Side-chain replacements in a minibinder against the lipoprotein Blc

The target is the outer membrane lipoprotein Blc from Gammaproteobacteria.

Target sequence: MRWILIIASLFMLQACQSVPEDPVQAASPFDLDRFMGDWYVIANIPTLPEKGAYNAMESYQRVGPNKVATVFTFNKNGFDGEFKRMTPTGFVSPDNPAIWGMRFIWPFKADFRVLYVDEQYHYTVIGRQKRDYLWIMARQPHISDDKLEALKAVAVQQGYSLKELNLVPQQPLDAR

Starting binder sequence: PNAYAMMSEEERAAYEELYDNILVAKQLFPGDPNVESEGVPDDDSEEIQAALEEFDAAAEIALAEMDEIFEEYDASQ

Computed backbone of the complex, before any changes:
Amino acid sequence: MRWILIIASLFMLQACQSVPEDPVQAASPFDLDRFMGDWYVIANIPTLPEKGAYNAMESYQRVGPNKVATVFTFNKNGFDGEFKRMTPTGFVSPDNPAIWGMRFIWPFKADFRVLYVDEQYHYTVIGRQKRDYLWIMARQPHISDDKLEALKAVAVQQGYSLKELNLVPQQPLDAR
Amino acid sequence: PNAYAMMSEEERAAYEELYDNILVAKQLFPGDPNVESEGVPDDDSEEIQAALEEFDAAAEIALAEMDEIFEEYDASQ
């Protein structure tokens, strides 16, 4: 009698462990060439090097059919803080141009997904399948509060928790 | 003086970028899901996971050594 209850408990534990997560949805349609250029980080769930970033900006340049040169820059812990620069390479999926493998150090490529881009390519939300890090970006260093709340809602609809979301301070372009 | 102190400003900036790349790699790669598209490597493959485990241990040692180097340099300024 008790071995049946043990077996049933094992099945319940296994079923709970195997509950599938819903995948994040990459932006579609997506035009890689229109996505290129400069993006200011308005808010993020940051990696450790990105914590305390000021004036954070990501610049993308297509350097092959499925290859993007990336330049990420910011000032650490203040607008006058130490200038930091990272130059990862983006490897674009030939099947879905909104899905990239981002290489910071050879040979590893990290998951990078464009979750949202608007029709004019002025606003974007970048995330990951694990829903661990997030970047809300725009073509200008400031956006309206209403726009920011709409972009946050995109991330929440994708299953993100925004508990760790930080606003990234940005100077006006004419103050730089 | 340590090797970092003997570097030019450009060489020190590149060394710091290497530190940041190692740190980001340690944060992003463990447990990454499979990417199902052709032409994007499978980050969850057994070969990649084994390489990442060896990298993770080596990276922890490298970051600790680089932290000591930075502390010695900062103390000398």

All structures here are predicted, and every effect on binding is judged from those models rather than measured.

The first round tests E17→K + L52→M. In the binder's first helix, E17 lies against target R85 and M86, forms a salt bridge with R85 and hydrogen-bonds to T87. In its second helix, L52 rests on target F108. Predicted affinity is compromised, and the starting design remains the baseline. The variant has no reliable docked position. Lysine beside an arginine could turn attraction into repulsion, although the methionine may also contribute.

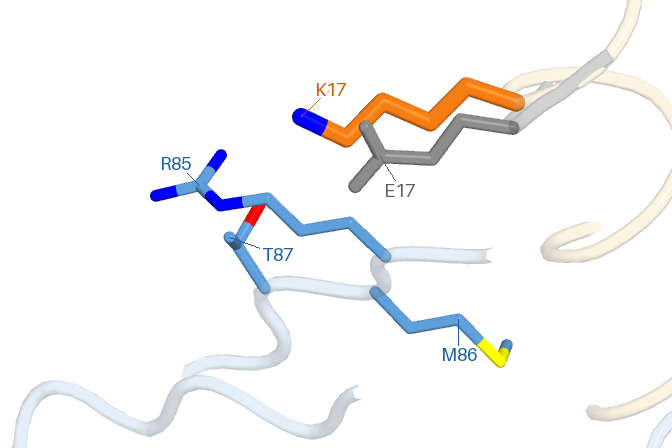
E17→K beside target R85, M86 and T87, with the old side chain gray, the new one orange and target residues blue. The close-ups each come from a single predicted structure, whose polar contacts are dashed; some don't hold up in repeat predictions, and the text doesn't count them.

Next comes E17→D + D43→Y, replacing the same glutamate and a loop aspartate that only grazes target K109. The predicted outcome is a loss of affinity, again without a dependable pose. Aspartate keeps the charge but is one carbon shorter, so it may fail to reach target R85 and T87. The tyrosine's effect cannot be separated from this.

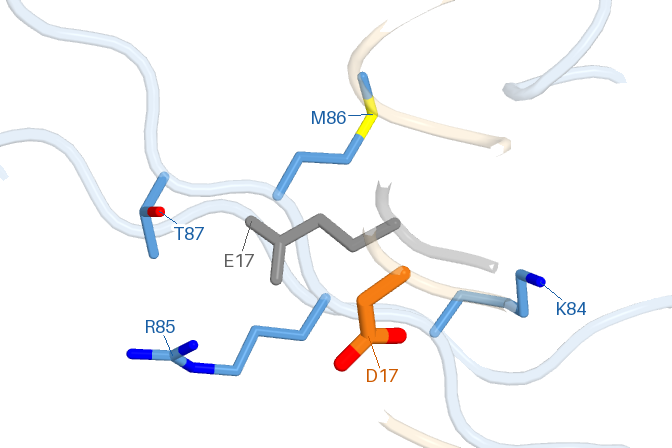
E17→D overlaid on the baseline pose, near target K84, R85, M86 and T87.

A25→S + L28→P alters the first helix. A25 just brushes target I105, while L28 nestles among target F104, A110, R128 and Y133, its backbone hydrogen-bonding to R128 and K130. In the prediction, the pair seems to diminish affinity greatly. No convincing complex emerges. Proline is the likelier cause, since it removes a well-packed side chain and lacks the amide hydrogen a helix needs.

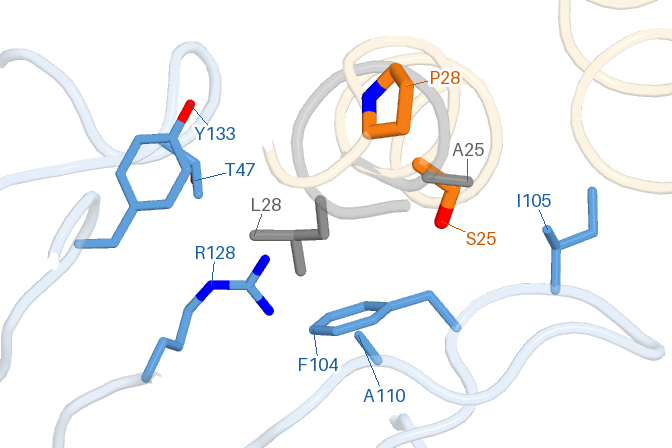
L28→P and A25→S overlaid on the baseline pose, with target T47, F104, I105, A110, R128 and Y133.

In D20→F + F55→M, the binder's D20 touches target P49 and M86 and pairs with K84, while F55, in the second helix, lies on target I105 and F108. The result is a much worse binder by prediction, with no trustworthy placement. A salt bridge and an aromatic contact are given up together, and either could matter.

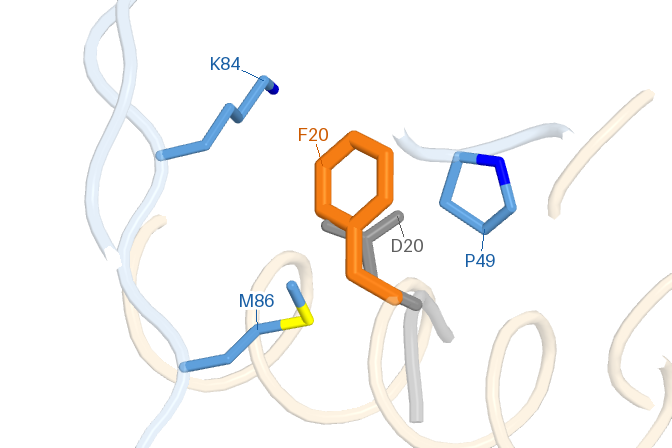
D20→F beside target P49, K84 and M86.

F55→M is then tested alone, changing only the ring that meets target I105 and F108. Following this replacement, the design is expected to bind far more weakly. Its position is again uncertain, which suggests that a flexible methionine cannot stand in for a broad, rigid ring on this hydrophobic patch. F55→M could thus account for the previous result, leaving the effect of D20→F unknown.

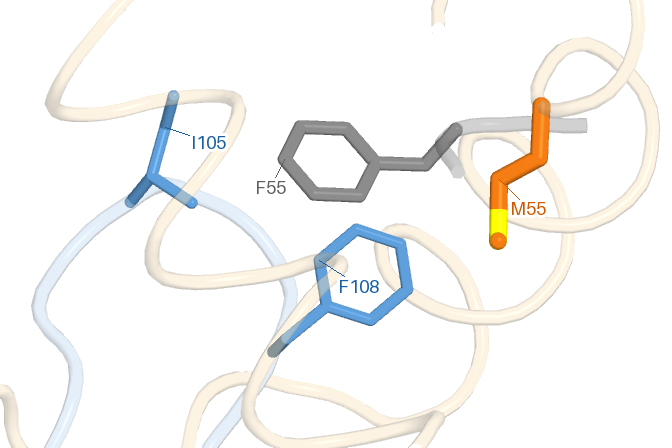
F55→M overlaid on the baseline pose, with target I105 and F108.

L28→M + L52→V changes the leucine among target F104, A110, R128 and Y133 and the leucine on target F108. Predicted affinity is improved, and this design becomes the baseline. Binder M28 gives up F104 but reaches W135, while V52 still meets F108. Elsewhere, binder S37 gains a hydrogen bond to target K109. A longer, unbranched chain may suit the aromatic pocket around position 28, though neither replacement is tested alone.

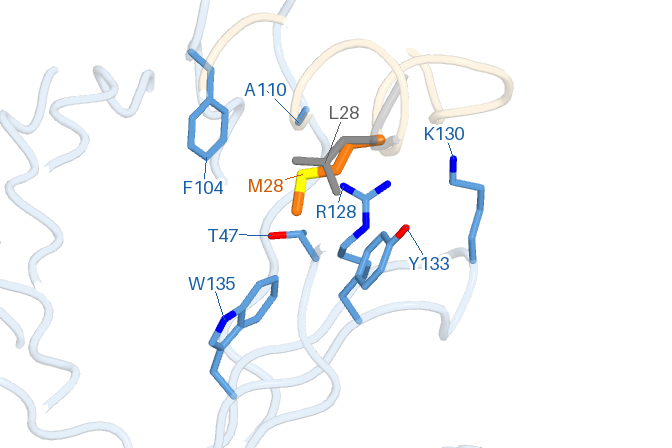
L28→M among target T47, F104, A110, R128, K130, Y133 and W135.

The next round is L18→M + Q27→V, both in the first helix. L18 makes only glancing contact with target I105. Q27 leans on target L48 and hydrogen-bonds to its backbone and to Y133. The predicted outcome is a large loss of affinity, and the model cannot place the binder with confidence. Valine's side chain can make neither hydrogen bond, a plausible explanation given how little L18 touches.

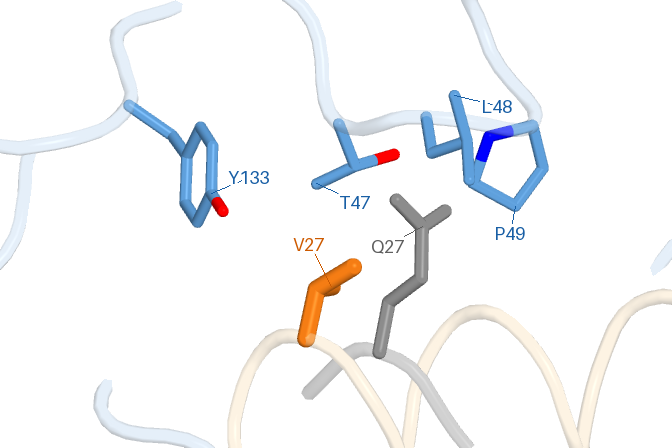
Q27→V near target T47, L48, P49 and Y133.

Q27→F + D32→K replaces that glutamine along with a loop aspartate that forms salt bridges with target R128 and K130 and hydrogen-bonds to the backbone of D111. In the model, this seems to diminish affinity. The binder shifts, F27 keeps the packing on target L48 without the hydrogen bonds, and K32 finds no lasting partner. Losing the polar links and placing a positive charge near two basic residues probably both cost something.

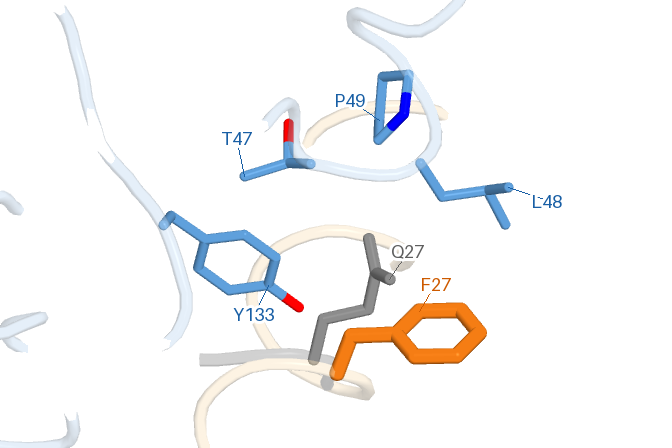
Q27→F near target T47, L48, P49 and Y133.

Q27→D + I48→L combines another change to the glutamine with one at binder I48, which packs from the second helix against target W106 and P107. This is predicted to be a far worse binder. The pose moves, D27 hardly reaches target L48 and Y133, and the new leucine holds no consistent contact. All three substitutes for Q27 fit a need for both length and hydrogen bonding, though each comes with a second replacement.

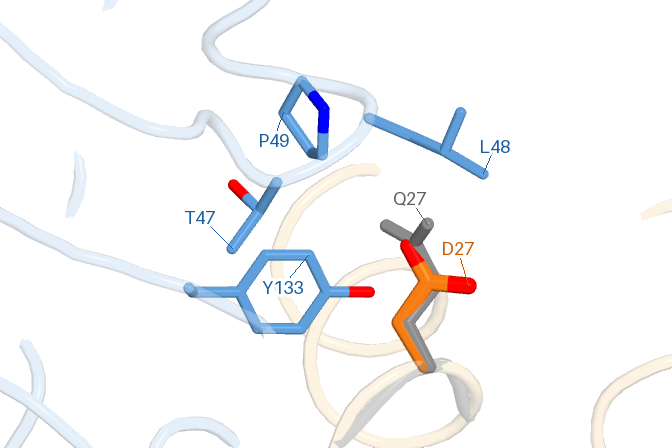
Q27→D near target T47, L48, P49 and Y133.

In E17→S + F29→Y, the binder's E17 currently touches target R85 and M86 and hydrogen-bonds to T87, and F29 sits on target F108. With these replacements, the design is expected to bind more weakly. Y29 still meets F108, but S17 only skims R85, and the shifted binder loses the hydrogen bonds from its N21 to target F104 and its Q27 to target Y133. Serine may be too short to anchor this part of the helix, though the added tyrosine hydroxyl could also be responsible.

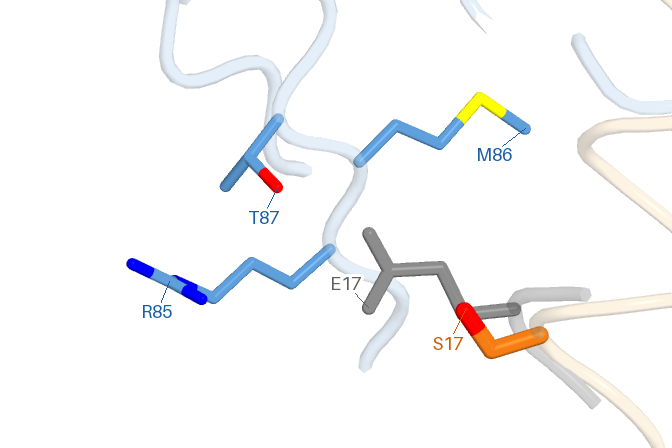
E17→S beside target R85, M86 and T87.

F29→L is a single replacement of the ring at the end of the first helix that contacts target F108. Predicted affinity is greatly improved, and the leucine enters the baseline. L29 touches both F108 and A110, and binder V24, A25 and Q27 gain packing against target T47, I105 and Y133, respectively. The smaller side chain probably lets the helix seat more snugly, outweighing the loss of two polar links to target K130.

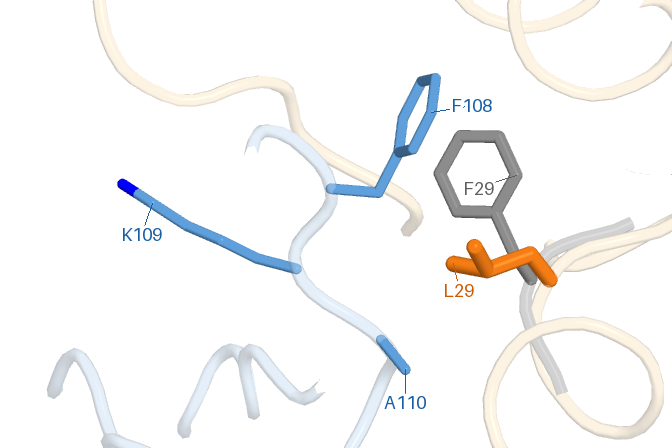
F29→L beside target F108, K109 and A110.

V24→K + Q27→A replaces a valine enclosed by target T47, P49, M86 and F104, and the glutamine that hydrogen-bonds to target L48 and Y133. The predicted outcome is a large loss of affinity. K24 gains a salt bridge with target E50 and a hydrogen bond to T47, but A27 loses the glutamine's side-chain bonds. The binder moves, and its E16 parts from target K84. The new ion pair apparently cannot repay the disturbance along the helix.

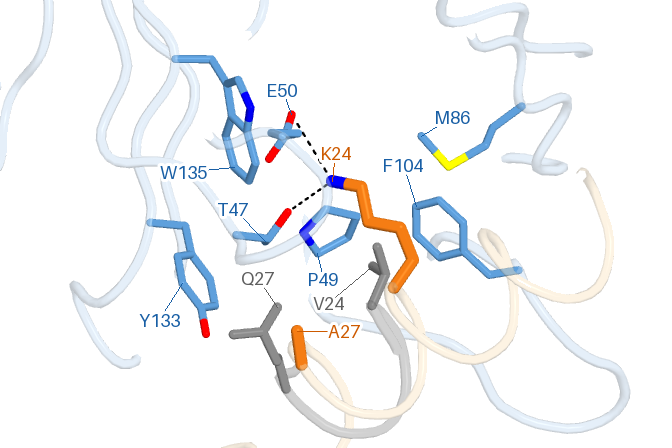
V24→K and Q27→A among target T47, P49, E50, M86, F104, Y133 and W135.

P30→K changes a loop residue whose backbone hydrogen-bonds to target K130. In the prediction, it seems to leave affinity about intact, and the baseline keeps its proline. K30 makes the same bond, as is reasonable for a contact that needs no particular side chain. Binder M28 trades target W135 for T47, suggesting that the tryptophan contact is not essential.

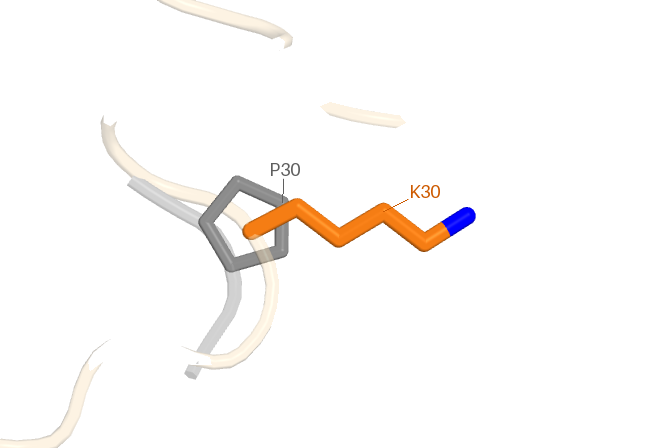
P30→K, with no target residue close enough to be drawn.

In N34→S + A51→P, loop residue N34 packs against target D111 and hydrogen-bonds to R113, while A51 touches target F108 from the second helix. The model gives a much worse binder. S34 and P51 barely reach R113 and F108, respectively. The pose changes, breaking the backbone bond from binder E36 to target K109 and the salt bridge from binder E38 to target R103. Proline may distort the helix, and serine may be too short to steady the loop.

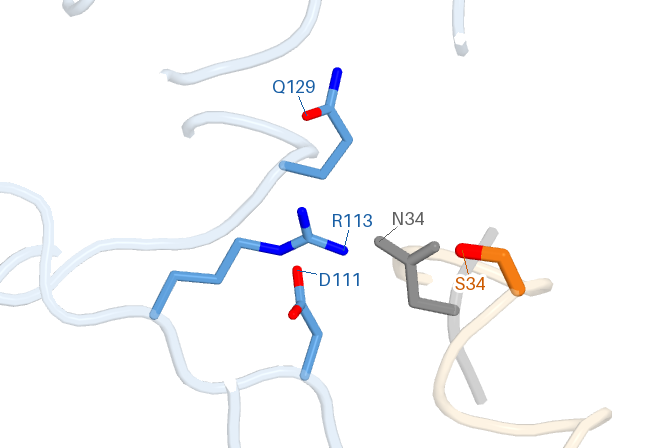
N34→S near target D111, R113 and Q129.

L18→E + A51→E replaces two nonpolar helix residues, one at the fringe of target I105 and the other against target F108. After this change, the design is expected to bind far more weakly. E18 has no stable contact, E51 scarcely meets F108, and binder L29 loses target A110 as the complex rearranges. Carboxylates are costly to strip of water and probably suit this hydrophobic surface poorly.

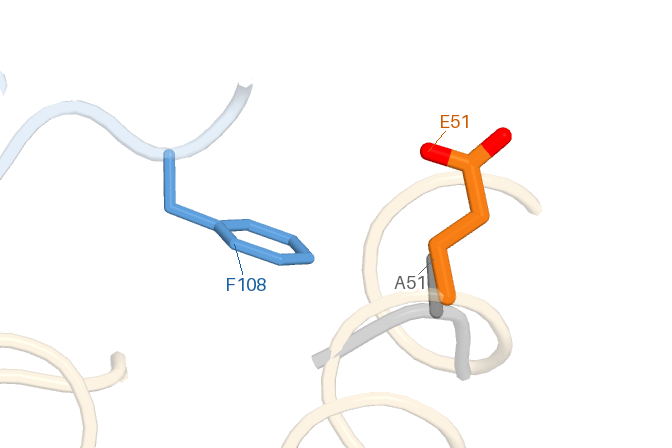
A51→E beside target F108.

V24→G + M28→L changes the valine among target T47, P49, M86 and F104 and the methionine that reaches target W135. Predicted affinity is compromised. G24 retains only a faint contact with P49, whereas L28 keeps most of methionine's partners, exchanging W135 for T47. Glycine is the likelier cause, because it leaves a gap and favors helices poorly, but its effect is not isolated.

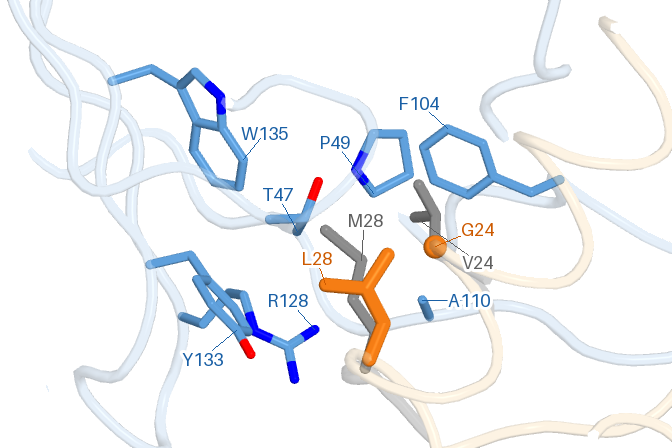
M28→L and V24→G among target T47, P49, F104, A110, R128, Y133 and W135.

E36→Q + S37→V alters the binder's loop. E36 lies along target K109, joined to it backbone to backbone, and S37 lightly touches target P107. The predicted outcome is a gain of affinity, and both replacements are carried forward. Q36 preserves the contacts with K109, and V37 packs against P107 and F108. Extra nonpolar contact is a plausible reason, although removing the glutamate's charge may contribute.

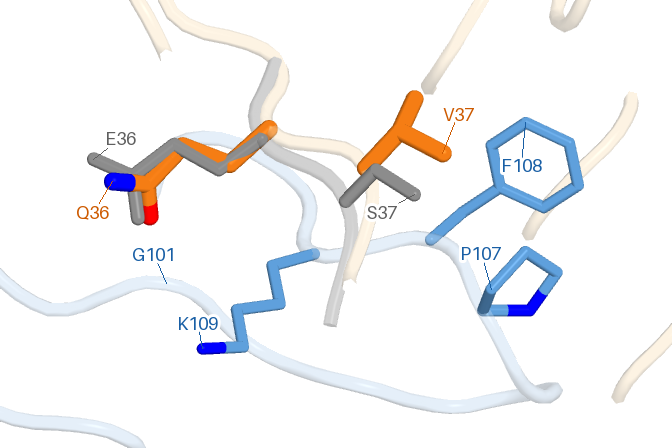
E36→Q and S37→V with target G101, P107, F108 and K109.

This design is the best overall. It carries L28→M + F29→L + E36→Q + S37→V + L52→V, has a confidently modelled interface, and is predicted to bind far better than the starting design.

Final binder sequence: PNAYAMMSEEERAAYEELYDNILVAKQMLPGDPNVQVEGVPDDDSEEIQAAVEEFDAAAEIALAEMDEIFEEYDASQ

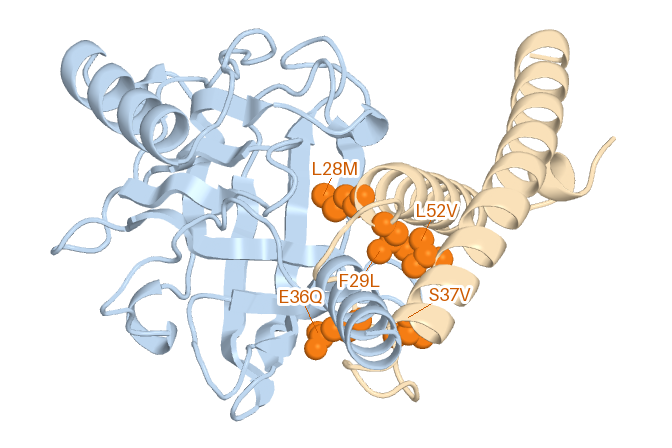
The whole final complex, with the target pale blue, the binder pale orange and the side chains that differ from the start as orange spheres.

The predictions favor a binder that covers the target's hydrophobic stretch from F104 to A110 with well-fitted nonpolar side chains. The clearest evidence comes from single replacements in the binder: leucine outperforms phenylalanine at position 29, while phenylalanine outperforms methionine at 55. Paired replacements support alanine at 51 and valines at 37 and 52 around target F108, a compact valine at 24 beside target P49 and F104, and methionine at 28 near target Y133 and W135.

Around this core, the models favor polar groups with the right reach. Binder E17 meets target T87, Q27 links target L48 and Y133, and D32 and E38 pair with target R128 and R103. Binder N34 bonds to target D111 and R113, E16 and D20 face target K84, and position 30 tolerates lysine as well as proline. The predictions argue against proline or glycine in the contacting helices, charge beside target F108, lysine facing the target's arginines, and shortening the side chains at binder positions 17 and 27.